# Designing a nanobody against ribonuclease VapC

This site on the bacterial ribonuclease VapC is a mostly helical surface where alanines, valines and phenylalanines lie beside acidic and hydroxyl-bearing residues. The chemical problem is to cover the nonpolar groups without stripping water from polar ones and leaving them unpaired.

Target sequence: MRYLVDADWLIDATVGRPAAVRTLDCLSTDGLAVSIIAVAEIYEGAFATADPAATLAAFREFLGSYAILPLTDPIIERFARPRAAPRQQGHLIPDMDLLIAATAVEEDLTLVSRNLRHFERIPNLKRYQSS

Starting nanobody: QVQLVESGGGSVQAGGSLRLSCAASGSTLFIFAIGWFRQAPGKEREGVAALRIRSGKTYYANSVKGRFTVSLDNAKNTVYLQMNSLKPEDTALYYCAAKYPLPYGGLDPDNYQYWGQGTQVTVSA

The two are predicted to dock like this:
Amino acid sequence: MRYLVDADWLIDATVGRPAAVRTLDCLSTDGLAVSIIAVAEIYEGAFATADPAATLAAFREFLGSYAILPLTDPIIERFARPRAAPRQQGHLIPDMDLLIAATAVEEDLTLVSRNLRHFERIPNLKRYQSS
Amino acid sequence: QVQLVESGGGSVQAGGSLRLSCAASGSTLFIFAIGWFRQAPGKEREGVAALRIRSGKTYYANSVKGRFTVSLDNAKNTVYLQMNSLKPEDTALYYCAAKYPLPYGGLDPDNYQYWGQGTQVTVSA
């Protein structure tokens, strides 16, 4: 298992966007994982559709064969440390992105995400660079 | 990216049977379902049958239910449409198509992204 795929890439793949399908198909030979946080974001998107129940069912079926990584105690500890700092009176990185990054660092995975600017300031995070 | 090739079309008398094949190749990792569609001259393309690749769940138009069966051969990456008790009304150009998980809808042609060239089925009275 080498890559952790963010919700934005997976959503693009579920609608068949060519670059996402091609790239993720290529990366899949080294193993793809999905954070439970990215699944939450995908499910959130289902509720914006004309038929949320049917869309959720399709997402569950599609995701059911992939490695879904839970939040573990070490991941939560890694997430919590930057948020406890008193001089940072708000988090500059959204909580969901920080949880995904903590998962990637803890599991030694390369993060595949289009929103790389949110992740630039996270130490020890490996990021997939699509060119 | 995804290529679909139909085969097995032809001419048959009413009451006869045909089996269509749809061979899929290319970047198929995220393909969610394969469907069969048909279009008679002067009519809109309509859904006939579909199969979800991972679950095996199948869908049929009311006009073919009980007569047509869709199935999957994973080893050959091929979906079949077994057509029994054929009627002249089944005469059409038959297409296979592939869809990603979204938009949802198993027999709506607007939800399918990749299409084969079609294979002609002709049923004589």

All structures here are computed, and each swap's effect is inferred from a prediction rather than measured. Numbering runs sequentially along each chain, not by an antibody scheme. Every variant alters the baseline, the best binder so far.

## The CDR3 loop

The first swap is leucine 102 to alanine. The starting nanobody has no reliably modelled position on VapC, so the leucine has no assigned partners. Predicted affinity stays about level, and the baseline stands. The variant cannot be placed either, so it says little about this position.

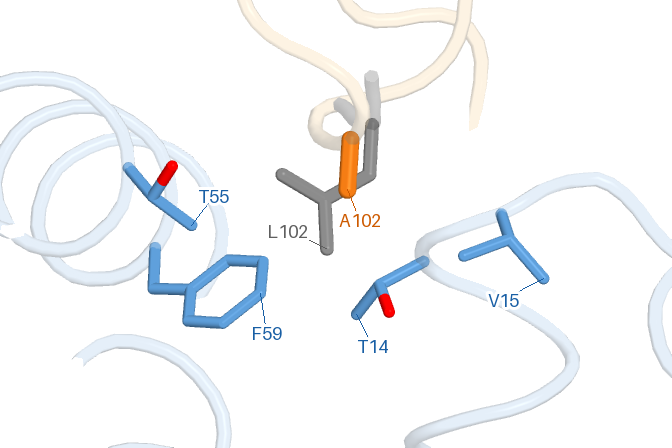
Leucine 102 to alanine, with the old side chain gray, the new one orange, and target Thr14, Val15, Thr55 and Phe59 blue. The close-ups each come from a single predicted structure, whose polar contacts are dashed; the text counts only contacts that most of the models share.

Next door, proline 101 to methionine replaces another residue without assigned partners. The modelled hold on the target is stronger, and this becomes the baseline. The nanobody now has a defined pose, in which Met101 lies against target Thr14, Ala58, Phe59 and Phe62 and makes a backbone-to-backbone hydrogen bond with Thr14. Methionine probably helps both by reaching nonpolar surface and by freeing the backbone from proline's ring.

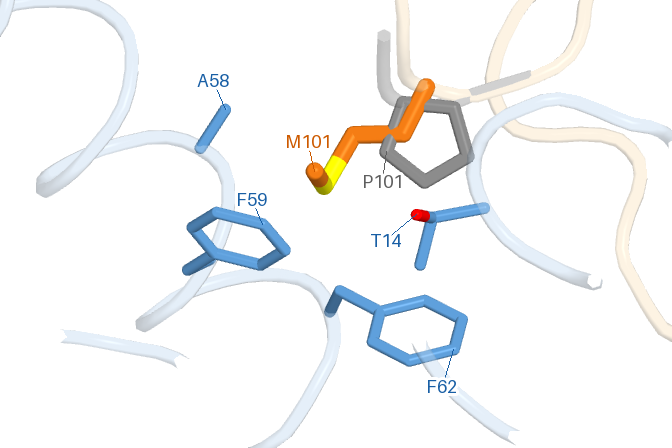
Proline 101 to methionine, with target Thr14, Ala58, Phe59 and Phe62.

## CDR1 and CDR2 around target Glu61

Serine 55 to glycine removes a CDR2 side chain that touches and hydrogen-bonds to target Glu61. Predicted binding goes down, so serine stays. The pose becomes uncertain, perhaps because the hydrogen bond is gone and glycine loosens the loop.

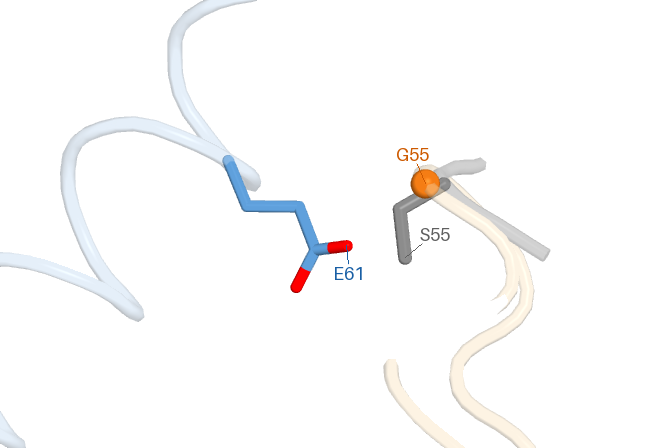
Serine 55 to glycine, with target Glu61.

Phenylalanine 32 to leucine replaces a CDR1 ring resting on target Ala58 and Glu61. Computationally, this variant binds far less favorably than the baseline and is dropped. No dependable pose remains, suggesting that leucine cannot cover the helix as the broad ring does.

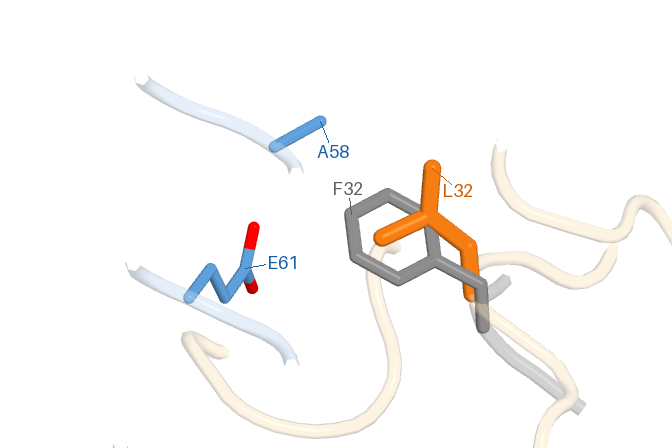
Phenylalanine 32 to leucine, with target Ala58 and Glu61.

Arginine 54 to serine shortens a CDR2 residue that contacts and hydrogen-bonds to target Ser65. The predicted verdict is impaired binding, and arginine stays. The variant has no clear placement; serine is probably too short to make the same bond.

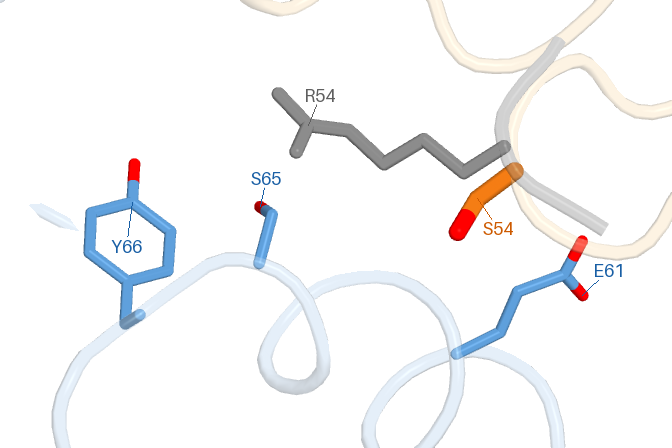
Arginine 54 to serine, with target Glu61, Ser65 and Tyr66.

Phenylalanine 32 to isoleucine puts a beta-branched side chain where the ring meets target Ala58 and Glu61. Modelled binding suffers badly, and the swap is discarded. The pose is again unresolved. Together with the leucine result, this implies that hydrophobicity alone is not enough here.

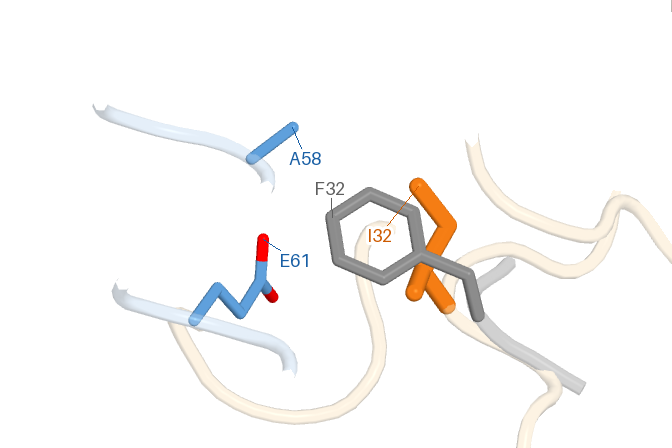
Phenylalanine 32 to isoleucine, with target Ala58 and Glu61.

## CDR3 at target Val15 and Ala54

Leucine 102 to methionine changes a residue that now rests on target Val15 and pairs its backbone with that of target Thr14. Computed affinity stays about level, so the baseline keeps leucine. Methionine makes both contacts too, suggesting that a nonpolar chain of similar size serves as well.

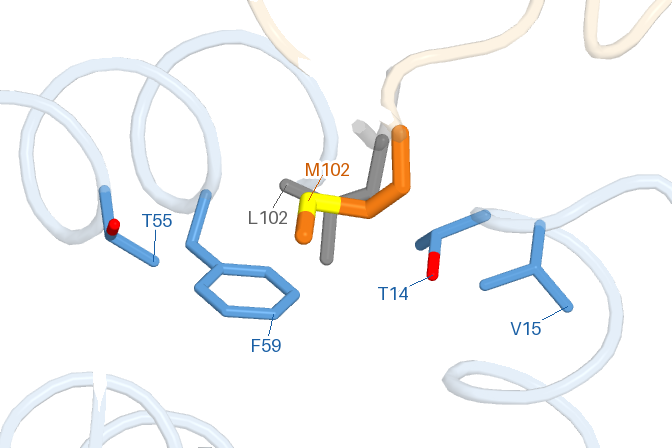
Leucine 102 to methionine, with target Thr14, Val15, Thr55 and Phe59.

Tyrosine 104 to leucine replaces a ring that touches target Ala54. The predicted hold is much stronger, and the variant becomes the baseline. Leu104 touches the same alanine, so the contacts do not explain the gain. A smaller, wholly nonpolar side chain may simply fit better.

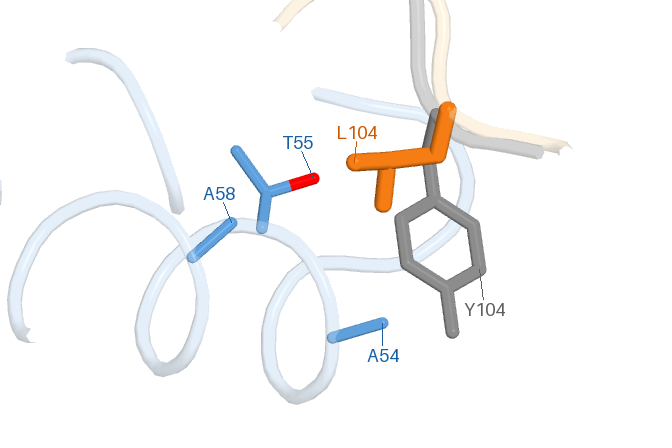
Tyrosine 104 to leucine, with target Ala54, Thr55 and Ala58.

## Charged and nonpolar contacts across the loops

Arginine 52 to serine, in CDR2, removes a side chain that leans on target Glu61 and forms a salt bridge with it. Predicted binding stays roughly put, and the baseline retains arginine. Ser52 only grazes Glu61, while binder Phe32 gains contact with target Phe62 and binder Leu104 with target Thr55. These may compensate, or the salt bridge may be worth little.

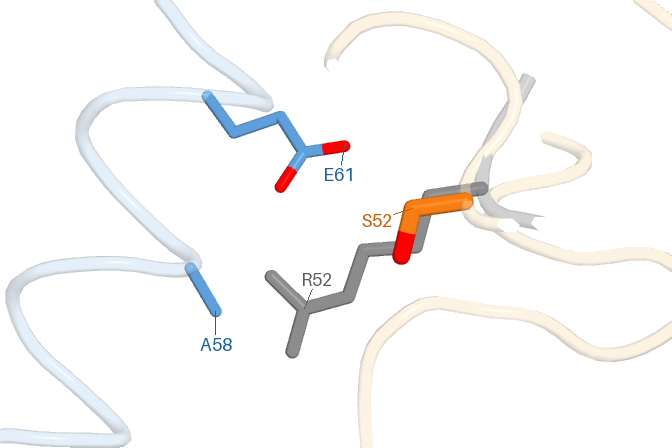
Arginine 52 to serine, with target Ala58 and Glu61.

The next variant combines phenylalanine 30 to tyrosine, leucine 102 to isoleucine and leucine 104 to arginine. The CDR1 phenylalanine sits among target Ala13, Val21, Leu24 and Phe62, and the leucines meet target Val15 and Ala54, respectively. Computationally, the variant binds far less favorably and is dropped. It has no reliable pose. A hydroxyl or a charge in nonpolar surroundings could be responsible, as could the altered branching, but no single swap can be blamed.

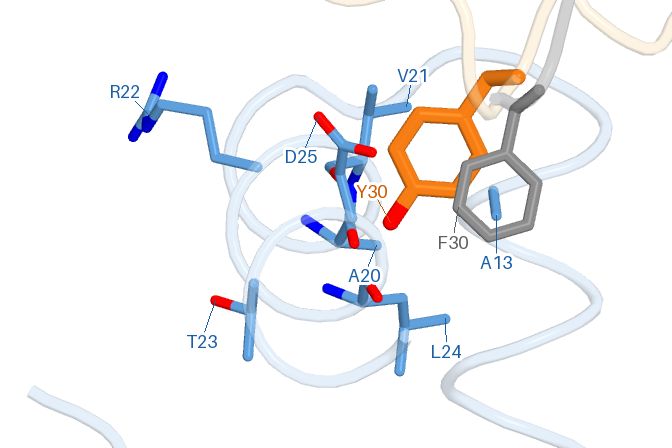
Phenylalanine 30 to tyrosine, with the variant laid onto the earlier design's pose beside target Ala13, Val21, Leu24 and Asp25.

Another variant combines leucine 29 to arginine and alanine 33 to isoleucine in CDR1 with glutamine 113 to arginine in CDR3. The leucine touches target Asp25, and the other two have no consistent partner. The predicted verdict is improvement, and all three enter the baseline.

Arg29 forms a salt bridge with target Asp25 and a hydrogen bond with target Ser28. Arg113 hydrogen-bonds to the target backbone at Val15 and Gly16, while Ile33 makes no lasting contact. Binder Phe30, Arg54 and Leu104 also pick up target Asp25, Glu61 and Thr55, respectively. Long, positive side chains plausibly suit these polar partners, though the swaps' contributions cannot be separated.

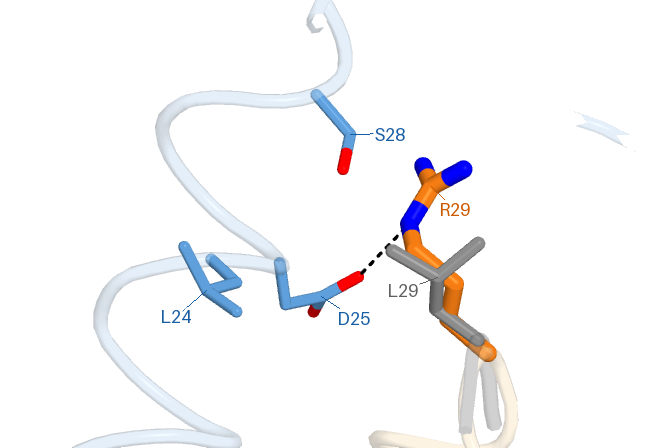
Leucine 29 to arginine, with target Leu24, Asp25 and Ser28.

## CDR1 and CDR2 against the helices

Serine 55 to tyrosine enlarges a residue that hydrogen-bonds to target Glu61 through both backbone and side chain. Modelled binding suffers greatly, so serine stays. Tyr55 has no stable target contact, although binder Arg52 now presses on Glu61 and binder Arg54 bonds to the target backbone at Glu61 and Gly64. As glycine also fares worse, the position seems to need a small hydrogen-bonding side chain.

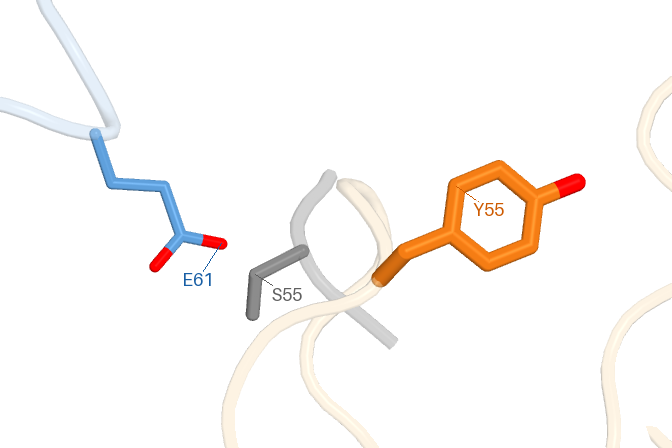
Serine 55 to tyrosine, with target Glu61.

Phenylalanine 32 to leucine recurs on the current baseline, where the ring touches target Ala58, Glu61 and Phe62. Predicted affinity falls sharply, and the ring stays. Leucine reaches only Phe62, and binder Leu104 loses target Thr55. The intervening gains apparently cannot make up for the ring's coverage.

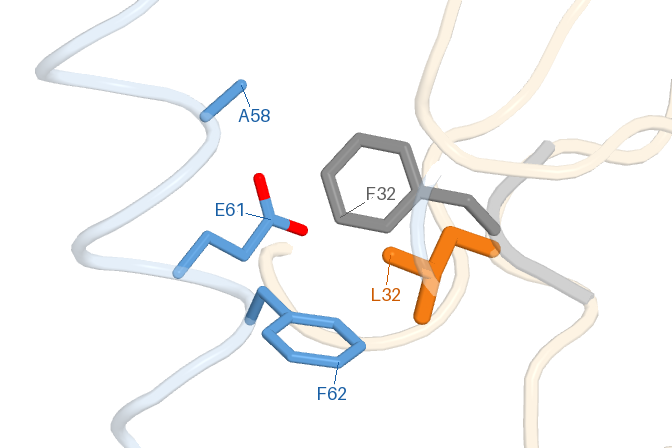
Phenylalanine 32 to leucine, with target Ala58, Glu61 and Phe62.

Phenylalanine 30 to tryptophan enlarges the ring lying among target Ala13, Val21, Leu24, Asp25 and Phe62. The modelled hold is weaker, and the baseline stands. Tryptophan loses Asp25, keeps the rest and adds target Leu32 and Tyr66. Its wider reach does not explain the decline; the larger ring may strain the fit.

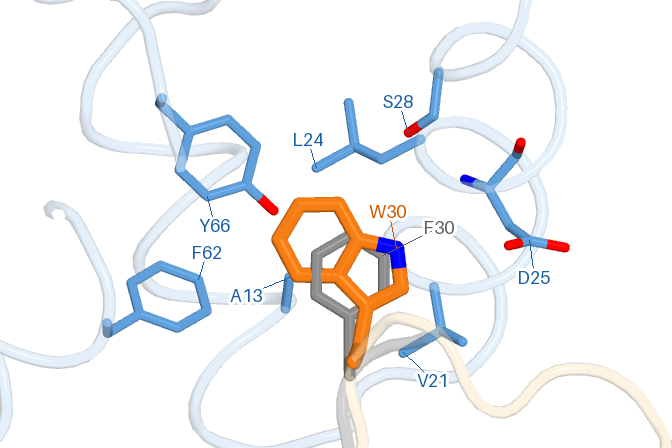
Phenylalanine 30 to tryptophan, with target Ala13, Val21, Leu24, Asp25, Phe62 and Tyr66.

## CDR3 along target Thr14 to Gly16

Leucine 102 to arginine puts a charge on the residue that covers target Val15 and bonds to the backbone of target Thr14. Predicted binding goes down steeply, and leucine stays. The nanobody can no longer be placed with confidence, probably because burying a charge against valine is costly.

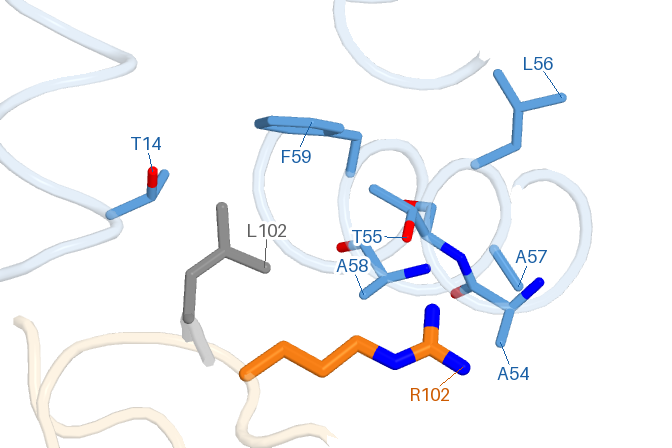
Leucine 102 to arginine, with the variant laid onto the earlier design's pose beside target Thr14 and Ala54 through Phe59.

Tyrosine 100 to glycine removes a ring lying across target Val15, Gly16 and Val21. Computationally, the variant binds far less favorably and is dropped. Glycine only brushes target Thr14. Binder Leu102 and Arg113 gain packing with target Phe59 and Gly16, respectively, but binder Phe32 leaves target Ala58 and Glu61, and binder Ser55 loses a hydrogen bond to that glutamate. The tyrosine therefore seems to help seat the other loops too.

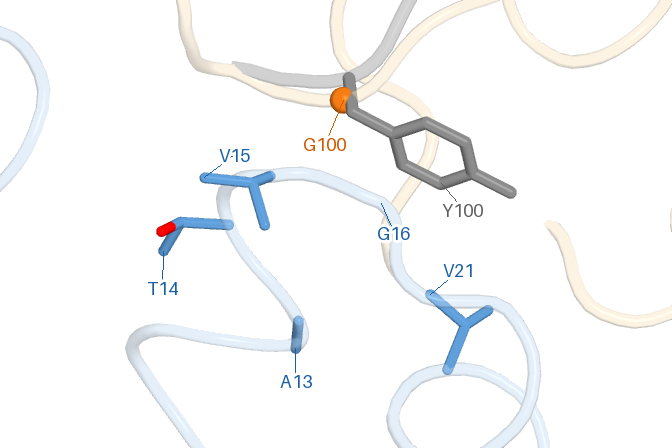
Tyrosine 100 to glycine, with target Ala13 through Gly16 and Val21.

Leucine 102 to asparagine puts a neutral amide of similar size at the contact with target Thr14 and Val15. The predicted verdict is severe impairment, and leucine stays. Asn102 keeps neither contact, binder Phe30 loses target Asp25, and binder Leu104 loses target Ala54 and Thr55. With methionine tolerated and arginine not, nonpolar character appears to matter here once the nanobody is seated.

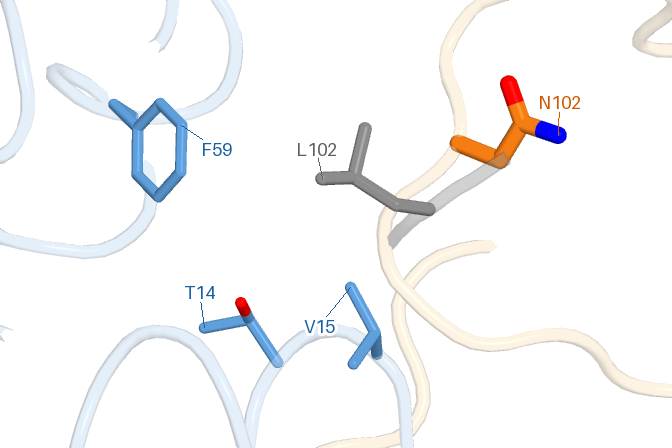
Leucine 102 to asparagine, with target Thr14, Val15 and Phe59.

Methionine 101 to proline, leucine 104 to tyrosine and arginine 113 to lysine come together. The methionine bonds to the backbone of target Thr14 and touches target Ala58, Phe59 and Phe62. The leucine meets target Ala54 and Thr55, and the arginine bonds to target Val15 and Gly16. Modelled binding suffers heavily, and none is kept.

Pro101 touches only Thr14, without the hydrogen bond, Tyr104 lies on target Ala54, Ala57 and Ala58, and Lys113 has no regular partner. Binder Leu102 gains target Thr55, Ala58 and Phe59, while binder Phe32 loses Ala58. Undoing two earlier gains plausibly contributes, but each swap's share is unknown.

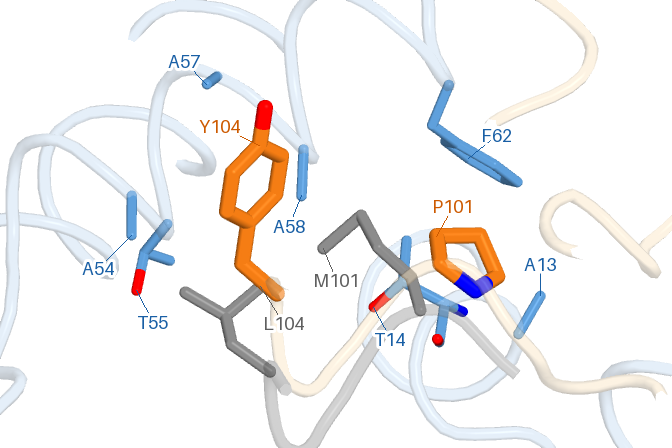
Methionine 101 to proline and leucine 104 to tyrosine, with target Thr14, Ala54, Thr55, Ala57, Ala58 and Phe62.

## The whole interface

The best design carries Arg29, Ile33, Met101, Leu104 and Arg113. It has a confidently modelled interface and is predicted to bind far better than the starting nanobody.

Final nanobody: QVQLVESGGGSVQAGGSLRLSCAASGSTRFIFIIGWFRQAPGKEREGVAALRIRSGKTYYANSVKGRFTVSLDNAKNTVYLQMNSLKPEDTALYYCAAKYMLPLGGLDPDNYRYWGQGTQVTVSA

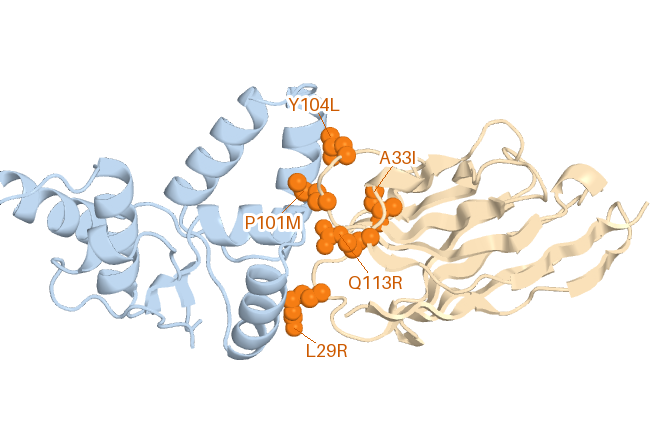
The final complex, with the target pale blue, the binder pale orange and side chains that differ from the start as orange spheres.

The predictions favor a nonpolar center in the binder: Phe30, Phe32 and Tyr100 as rings, methionine at 101, leucine or methionine at 102, and leucine at 104. The backbone at 101 and 102 pairs with that of target Thr14.

Around this center they favor a small hydrogen-bonding Ser55 for target Glu61 and a long Arg54 for target Ser65. Binder Arg29 and Arg113 add polar contacts but are supported only as a set with Ile33, while binder Arg52 appears replaceable.

The binder choices to avoid, by these predictions, are tryptophan at 30, leucine or isoleucine at 32, serine at 54, glycine or tyrosine at 55, glycine at 100, proline at 101, polar or charged residues at 102, and tyrosine at 104.